The target is ubiquitin-related modifier 1 from Kluyveromyces lactis, a small protein of the ubiquitin family.

Target sequence: MVRVIIEFLGGLDVIVKKQRQYKVDVQLDGKDEINVGDLIQWIVDNLIEHEGDVNVFLENDSIRPGILTLINDTDWELEGEKEYVLEDGDVVSFTSTLHGG

The binder is an antibody Fv, numbered sequentially along each chain.

Starting design: VH: QVELVQSGAEVKKPGESLKISCKGSGYTFTKAASGWVRQAPGKGLEWMGIIFPYDGVTRYSPSFQGQVTISADKSISTAYLQWSSLKASDTAMYYCATEILTQEYESYWGQGTLVTVSS VL: DIALTQPASVSGSPGQSITISCTGTSSEIAGLDLVSWYQQHPGKAPKLMIYDGSNRPSGVSNRFSGSKSGNTASLTISGLQAEDEADYYCSSVALSVETKVFGGGTKLTVL

Backbone model:
């Protein structure tokens, strides 16, 4: 189990009941460590209300290109992306950047 | 200060190629998408497409898919719009634009690049 | 597919309120919740006036307000001034395919 803060910015909150921030305890059976890939699946299973809305968040089983993903305000690319192991108090934010132009 | 500076006006003939540029400064280029908007003389705004410089993925309006190429060079914070063969109907003002999220959206537009295609 | 329909023109006198409509033709998941409004004066780049349906960026007068009802988003300009004479565009996003669309634009004339 890990306690994390999840943020949905840039209009993404529309797929998660119009709530921009979630403070959650994430636990998956048979896992001692929870990484960002596990969190993404947990979001799909627990926060996205309608199955048809998953395509707003994911493309080809990965975060859509137009979504900026930060771990504690650092681009997740610098932290190992899906493989980053979450720690209590981590803030993971997903921001749509589509409004550019 | 966030700024988008576009390349200068172009006068071209039908069939010629062209690549115009949009250089961003004052923000992290790879954290913001770069969009292109066309405005024909006396006409409305048309969204052409966007590039996400983090991974180089592009999305096009159906009207422009296959008609232009959007690209970026993140090492110099520059987005590009490119034609392989210009038509007279490509005569327009072309804007680049980005929106940056802080506590609110901030919208920044380049000054525009006028492209004139005539024989 | 999102299509946005605006009136070609609207007019008003100084001090009046006017409303510009933007009607969508189909629902996306975001619908009209992610409508933006842009002001464009002749020869200038567009300026963002409203985002996410009703939010004003810093530096935009509170005379500009956005709202929606059903499939119609609206931009209301109160206390109309001569400098409000411009073209106005709504826009929306299709988040699931990561595309954007503009309405056809509305010319506002201040008489």
């Amino acid at each position: 189990m890990v306690r994390v803060i999840i943020e949905f910015l840039g209009g993404l909150d529309v797929i998660v009941k119009k709530q921009r921030q979630y403070k959650v305890d994430v636990q998956l059976d048979g896992k001692d460590e929870i990484n960002v890939g596990d969190l993404i699946q947990w979001i799909v299973d627990n926060l996205i209300e309608h199955e048809g809305d998953v395509n707003v968040f994911l493309e080809n089983d990965s975060i859509r290109p137009g979504i900026l993903t930060l771990i504690n305000d650092t681009d997740w690319e610098l932290e190992g992306e899906k493989e980053y192991v979450l720690e209590d108090g981590d803030v993971v934010s997903f921001t749509s950047t589509l409004h550019g132009g | 200060q966030v700024e988008l500076v576009q390349s200068g006006a172009e006068v071209k003939k039908p069939g010629e190629s062209l690549k115009i540029s949009c250089k961003g400064s004052g923000y992290t280029f790879t954290k913001a998408a770069s969009g292109w908007v066309r405005q024909a003389p006396g006409k409305g705004l048309e969204w052409m497409g966007i590039i996400f410089p983090y991974d180089g993925v592009t999305r096009y309006s159906p009207s422009f898919q296959g008609q232009v190429t959007i690209s970026a060079d993140k090492s110099i914070s520059t987005a590009y719009l490119q034609w392989s063969s210009l038509k007279a109907s490509d005569t327009a003002m072309y804007y680049c634009a980005t929106e940056i999220l802080t506590q609110e959206y901030e919208s920044y537009w380049g000054q525009g690049t006028l492209v004139t295609v005539s024989s | 597919d999102i299509a946005l329909t605006q009136p070609a023109s609207v007019s008003g006198s100084p001090g009046q309120s006017i409303t510009i409509s933007c009607t969508g033709t189909s629902s996306e998941i975001a619908g009209l919740d992610l409508v933006s409004w842009y002001q464009q004066h002749p020869g200038k780049a567009p300026k963002l006036m409203i985002y996410d349906g009703s939010n004003r960026p810093s530096g935009v007068s509170n005379r500009f307000s956005g709202s929606k009802s059903g499939n119609t988003a609206s931009l209301t300009i109160s206390g109309l001034q001569a400098e409000d004479e411009a073209d106005y565009y709504c826009s929306s996003v299709a988040l699931s395919v990561e595309t954007k669309v503009f309405g056809g634009g509305t010319k506002l004339t201040v008489l």

The site on the target takes in the C-terminal tail (T97 to G101), a strand surface including L9 and L68, the R64–P65–G66 loop with nearby E59, and helical residues such as V14 and D53. All structures and binding outcomes are computational predictions, and none has been measured in an experiment. Each trial changes the parent sequence, meaning the best design so far, and swaps carry forward only where stated.

## Trial 1: light-chain 29 and 98

Light-chain I29Y and E98G together rank worse. The tyrosine keeps contact with target D53 and adds a backbone hydrogen bond at G52. Glycine gives up a salt bridge to target R64 and a hydrogen bond to the G66 backbone, a plausible cost, though neither swap is isolated.

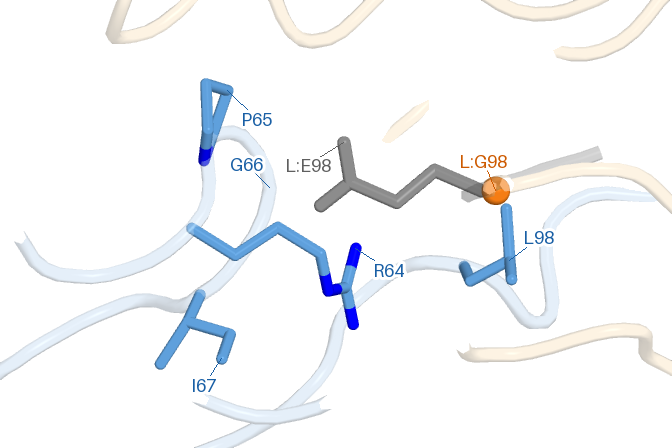
Light-chain E98G near target R64 and G66, with the old side chain gray, the new orange and target residues blue. These views use one predicted model apiece and draw its polar contacts as dashes; the text goes by what most predictions agree on, which may be fewer bonds.

## Trial 2: light-chain 32 and 98

Pairing light-chain L32Y with E98Q is predicted to impair binding. The original leucine has no consistent partner, while the glutamate engages target R64 and G66. The model cannot place the variant reliably, so its contacts offer no explanation.

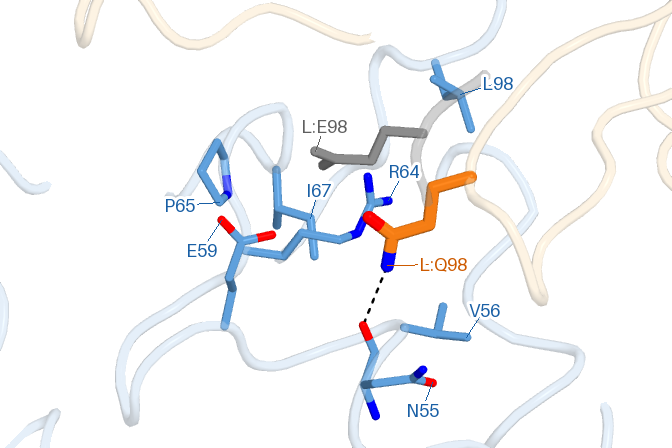
Light-chain E98Q with target E59, R64 and P65.

## Trial 3: heavy-chain 54

Heavy-chain Y54L leaves the ranking about unchanged. In CDR-H2, tyrosine and leucine both only graze target D75 and E77, suggesting that the ring contributes little here.

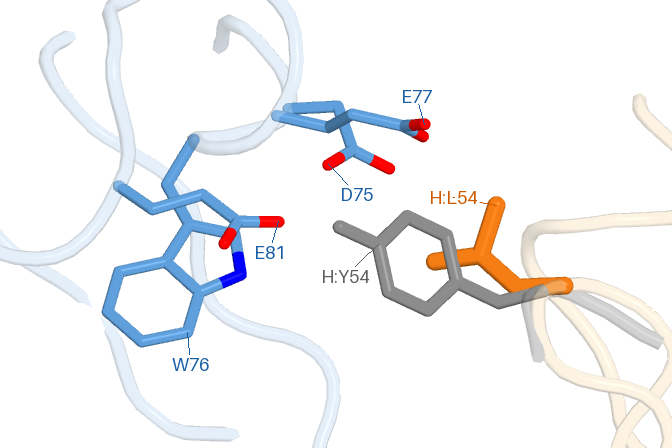
Heavy-chain Y54L beside target D75 and E77.

## Trial 4: both CDR3 loops

With heavy-chain T98N and E99A plus light-chain E98W and T99V, the design is far less likely to bind, by the model. In the parent sequence, the heavy-chain glutamate lies against target H99 and G100, the light-chain glutamate pairs with target R64, and both threonines skim the tail. No dependable complex emerges, and the blame cannot be divided.

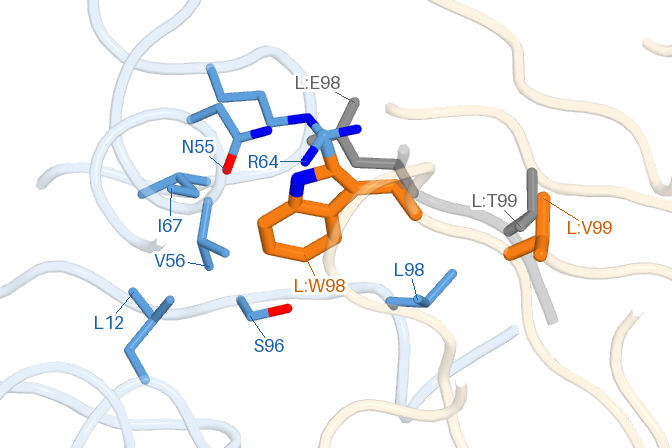
Light-chain E98W and T99V with target V56, R64 and L98.

## Trial 5: heavy-chain 59

Heavy-chain R59Y ranks far worse. This CDR-H2 arginine forms a salt bridge with target E59, despite lying near the positive target R64. The variant's placement is uncertain, but tyrosine cannot supply that charge pair, which probably matters.

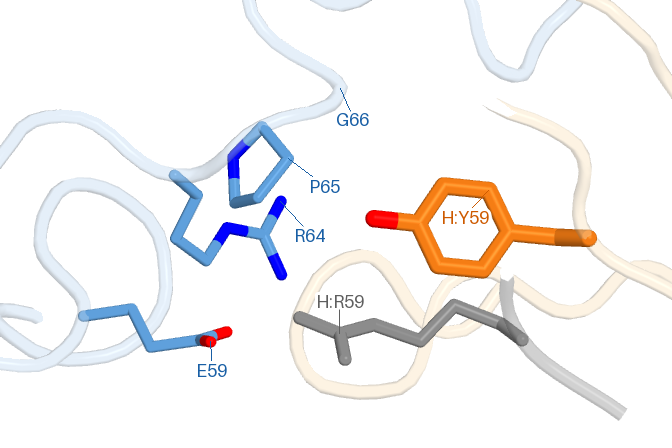
Heavy-chain R59Y near target E59 and R64.

## Trial 6: heavy-chain 105

Heavy-chain Y105I makes little difference to predicted binding. Isoleucine still touches target H99 but loses tyrosine's contact and hydrogen bond with target G10. New hydrogen bonds from heavy-chain E99 to the tail backbone may compensate, although light-chain K100 lets go of the tail.

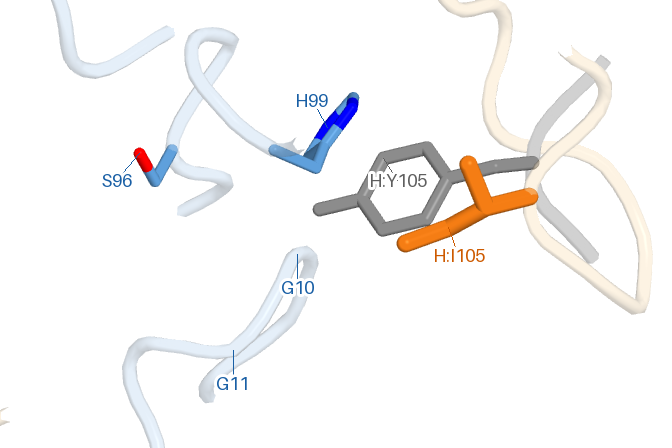
Heavy-chain Y105I with target G10 and H99.

## Trial 7: CDR-H2 and both CDR3 loops

Heavy-chain F52M and E99S with light-chain V93P and A94V rank about level with the parent sequence. Methionine keeps target P65 and G66 but loses L98, while serine gains hydrogen bonds to the tail backbone. Both light-chain positions meet target L98 much as before. Contacts with target L9 and G10 disappear, so gains and losses may cancel.

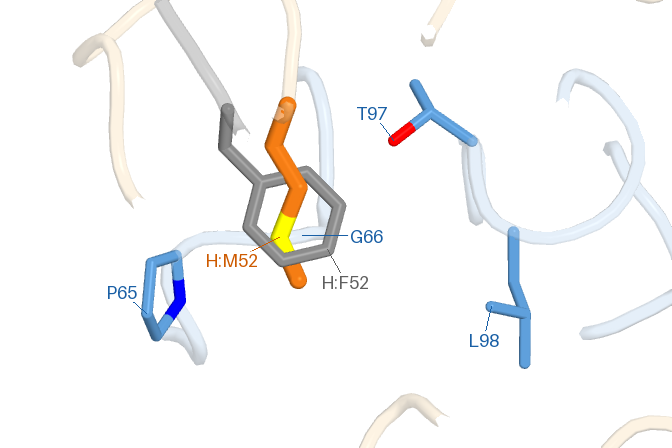
Heavy-chain F52M beside target P65, G66 and L98.

## Trial 8: heavy-chain 54, light-chain 93

Heavy-chain Y54H with light-chain V93P is predicted to improve binding, and both enter the parent sequence. Histidine hydrogen-bonds to the target P65 backbone, where tyrosine only brushes D75 and E77. Proline retains valine's contact with target L98, while light-chain L34 and L95 gain nonpolar contacts with target V14 and L98, respectively. Proline may steady CDR-L3, but this trial cannot separate the swaps.

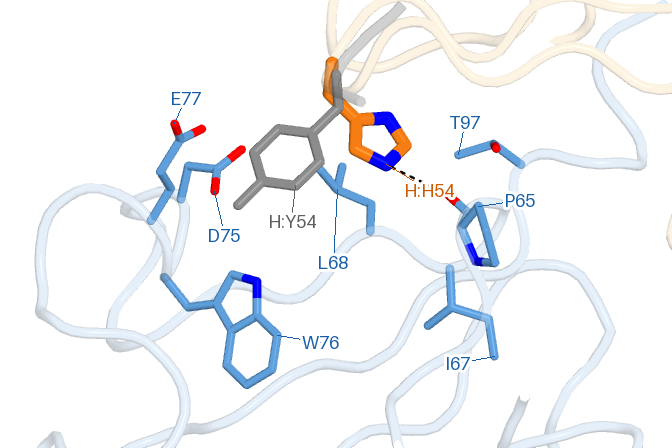
Heavy-chain Y54H with target P65, D75 and E77.

## Trial 9: CDR-H1 and both CDR3 loops

Combining heavy-chain G35H and L101I with light-chain S96E and E98Y ranks far worse. Beforehand, the heavy-chain pair sits by target G101 and L9, and both light-chain residues bond to target R64. The new arrangement is unresolved, so crowding at the tail and loss of the R64 bonds are only possibilities.

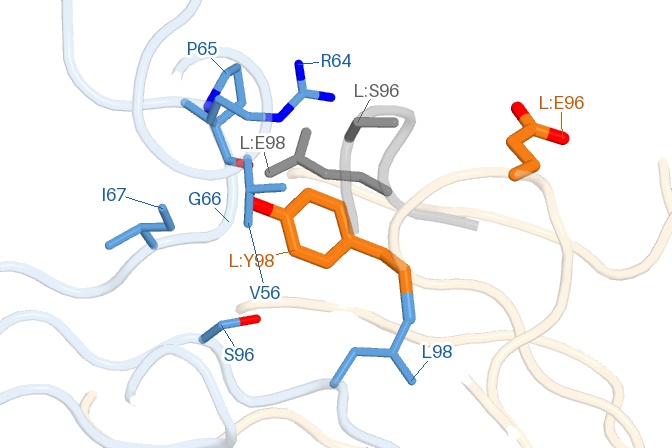
Light-chain E98Y and S96E near target R64, P65 and G66.

## Trial 10: CDR-H1 and CDR-L3

Heavy-chain A33H plus light-chain L95I, E98W and T99L is predicted to impair binding severely. The replaced alanine touches target T97, the leucine V56 and L98, and the glutamate R64, while the threonine skims L98. Histidine and tryptophan may be too bulky here, but there is no trustworthy structure to check.

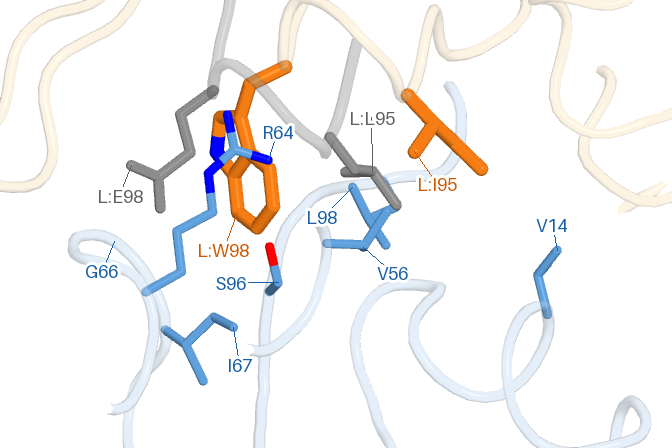
Light-chain E98W and L95I with target V56, R64 and L98.

## Trial 11: light-chain 33

Light-chain D33Y makes the design much less likely to bind, by the model. The CDR-L1 aspartate forms a salt bridge with target K18, and with tyrosine the model settles on no clear arrangement. Either the lost charge or the added bulk could be responsible.

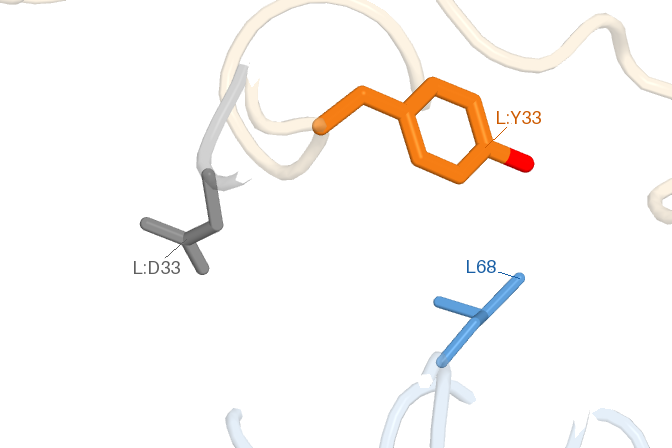
Light-chain D33Y with target L68, the old binder overlaid on the new pose.

## Trial 12: heavy-chain 35 and 99

Heavy-chain G35Y and E99H rank far worse. The glycine lies just within reach of target G101, and the glutamate rests against H99 and G100. Two rings may fill space the tail needs, though the variant cannot be positioned with confidence.

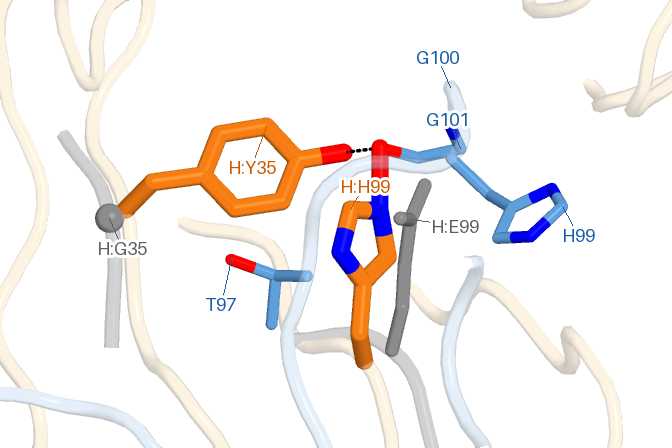
Heavy-chain E99H and G35Y beside target H99, G100 and G101.

## Trial 13: both CDR1 and CDR3 pairs

Heavy-chain K31R and L101I with light-chain L32Y and K100V rank better, and all four carry forward. Arginine keeps lysine's contact with target L68, reaches L70, and forms a salt bridge and backbone hydrogen bond with D73. Isoleucine exchanges target L9 for G10 and T95. Tyrosine, unlike the unengaged leucine, lies against target V14 and hydrogen-bonds to D53, a mixed patch suited to a ring with a hydroxyl. Valine trades lysine's hold on target H99 and G101 for contact with L98 and G100.

No single swap can take the credit. The salt bridge from light-chain D33 to target K18 disappears, so its loss alone may not explain trial 11.

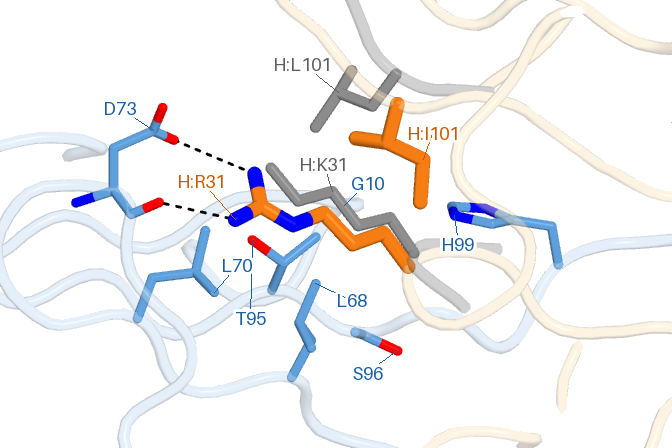
Heavy-chain K31R and L101I with target G10, L68, L70, D73 and T95.

## Trial 14: heavy-chain 54

Heavy-chain H54Y ranks about the same, so histidine stays. Tyrosine keeps the hydrogen bond to target P65, adds others to G66 and T97, and touches I67 and L68, while light-chain S96 loses its bond to target R64. The tie suggests that histidine is not essential, and that light-chain V93P may have mattered in trial 8.

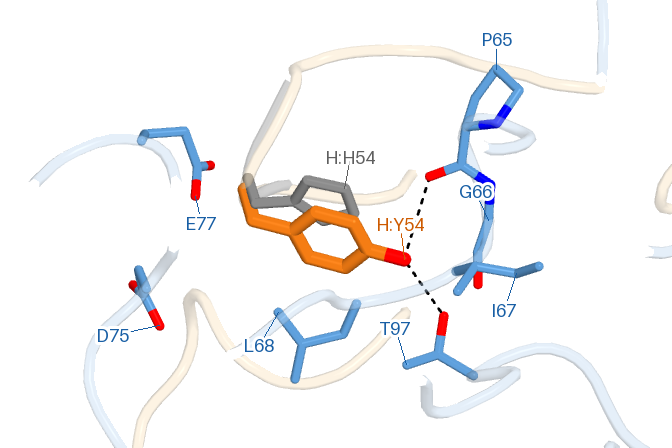
Heavy-chain H54Y near target P65, G66, L68 and T97.

## Trial 15: both CDR1 loops and CDR-H3

Together, heavy-chain R31Y, I101S and Y105I and light-chain Y32V are predicted to impair binding. Heavy-chain Y31 touches target L68 and D75 but loses L70 and D73. Serine replaces contact with target G10 and T95 by a hydrogen bond to G10, and heavy-chain I105 keeps target H99. Valine loses target V14 and D53. Shedding these contacts, gained in trial 13, plausibly explains the decline.

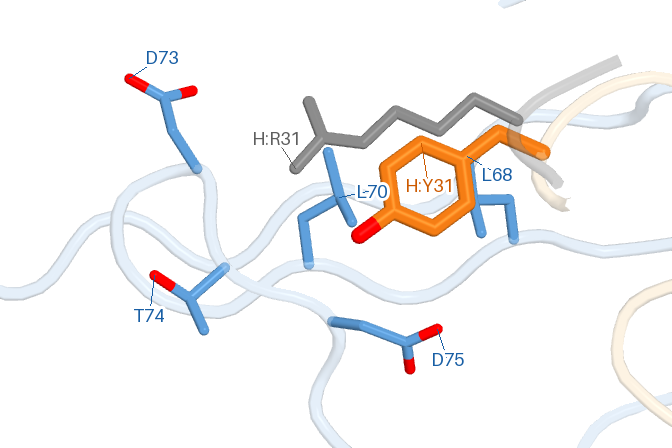
Heavy-chain R31Y with target L68, L70, D73 and D75.

## Trial 16: light-chain 98

Light-chain E98Q alone makes the design more likely to bind, by the model, and is kept. Glutamine still lies against target R64 and L98, while its hydrogen bond moves from the G66 backbone to that of P65. The neutral amide forfeits the R64 salt bridge but removes a negative charge near target E59, apparently a worthwhile trade here. The parent sequence now holds both swaps from trial 2, so their value seems to depend on the surrounding residues.

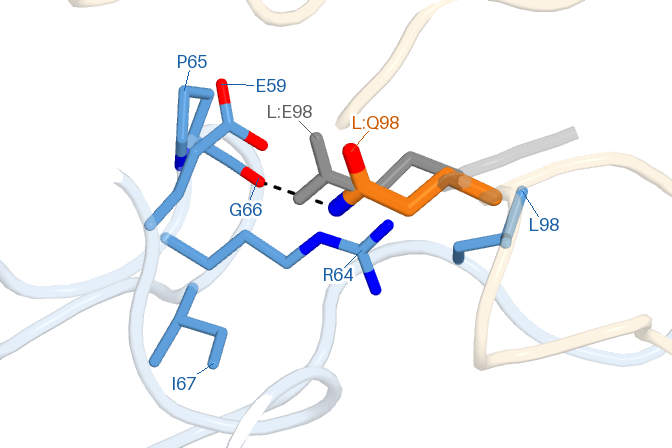
Light-chain E98Q beside target E59, R64, P65 and L98.

## Trial 17: heavy-chain 105

Heavy-chain Y105N ranks better and joins the parent sequence. Tyrosine touches target G10 and H99 and bonds to the G11 backbone, whereas asparagine has no lasting partner. The target's tail gains hydrogen bonds with heavy-chain A33 and W47 and loses those with light-chain Y38, D52 and S91. The smaller residue may let the tail settle differently, but its own contacts do not explain the gain.

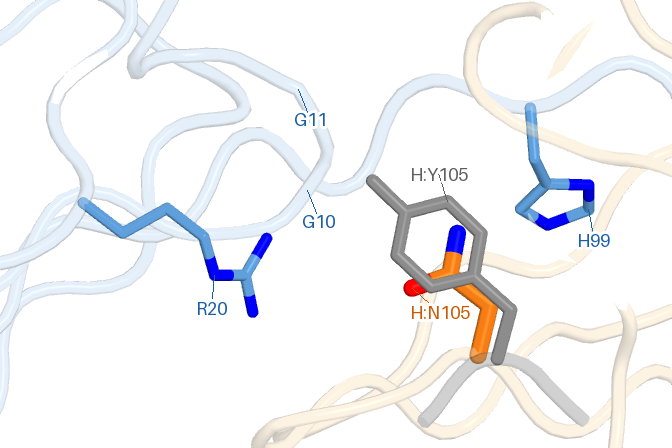
Heavy-chain Y105N with target G10, G11 and H99.

## What the predictions favor

The best design, from trial 17, ranks far better than the start and has a confidently predicted interface. It carries heavy-chain K31R, Y54H, L101I and Y105N, and light-chain L32Y, V93P, E98Q and K100V.

Final design: VH: QVELVQSGAEVKKPGESLKISCKGSGYTFTRAASGWVRQAPGKGLEWMGIIFPHDGVTRYSPSFQGQVTISADKSISTAYLQWSSLKASDTAMYYCATEIITQENESYWGQGTLVTVSS VL: DIALTQPASVSGSPGQSITISCTGTSSEIAGYDLVSWYQQHPGKAPKLMIYDGSNRPSGVSNRFSGSKSGNTASLTISGLQAEDEADYYCSSPALSVQTVVFGGGTKLTVL

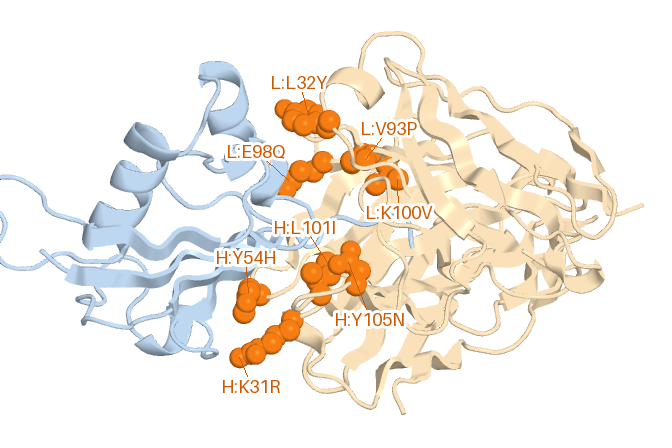
The final complex, with the target pale blue, the binder pale orange and side chains changed from the start as orange spheres.

The predictions favor a binder that receives the target's tail between its chains. Nonpolar heavy-chain I50 and F52 and light-chain V100 meet target L98, while framework aromatics, including heavy-chain W47 and light-chain Y38, line the terminal glycines.

Around the tail, they favor arginine at heavy-chain 59 for target E59 and, in the final background, neutral glutamine at light-chain 98 and small, polar asparagine at heavy-chain 105. Favored as a group with light-chain V100 are heavy-chain R31 for target L68, L70 and D73, heavy-chain I101 for target L9, G10 and T95, and light-chain Y32 for target V14 and D53. Heavy-chain 54 tolerates several side chains.

The clearest swaps to avoid are tyrosine at heavy-chain 59 or light-chain 33. Rings at heavy-chain 33, 35 and 99 or light-chain 98 also look risky, although they appear only in combinations.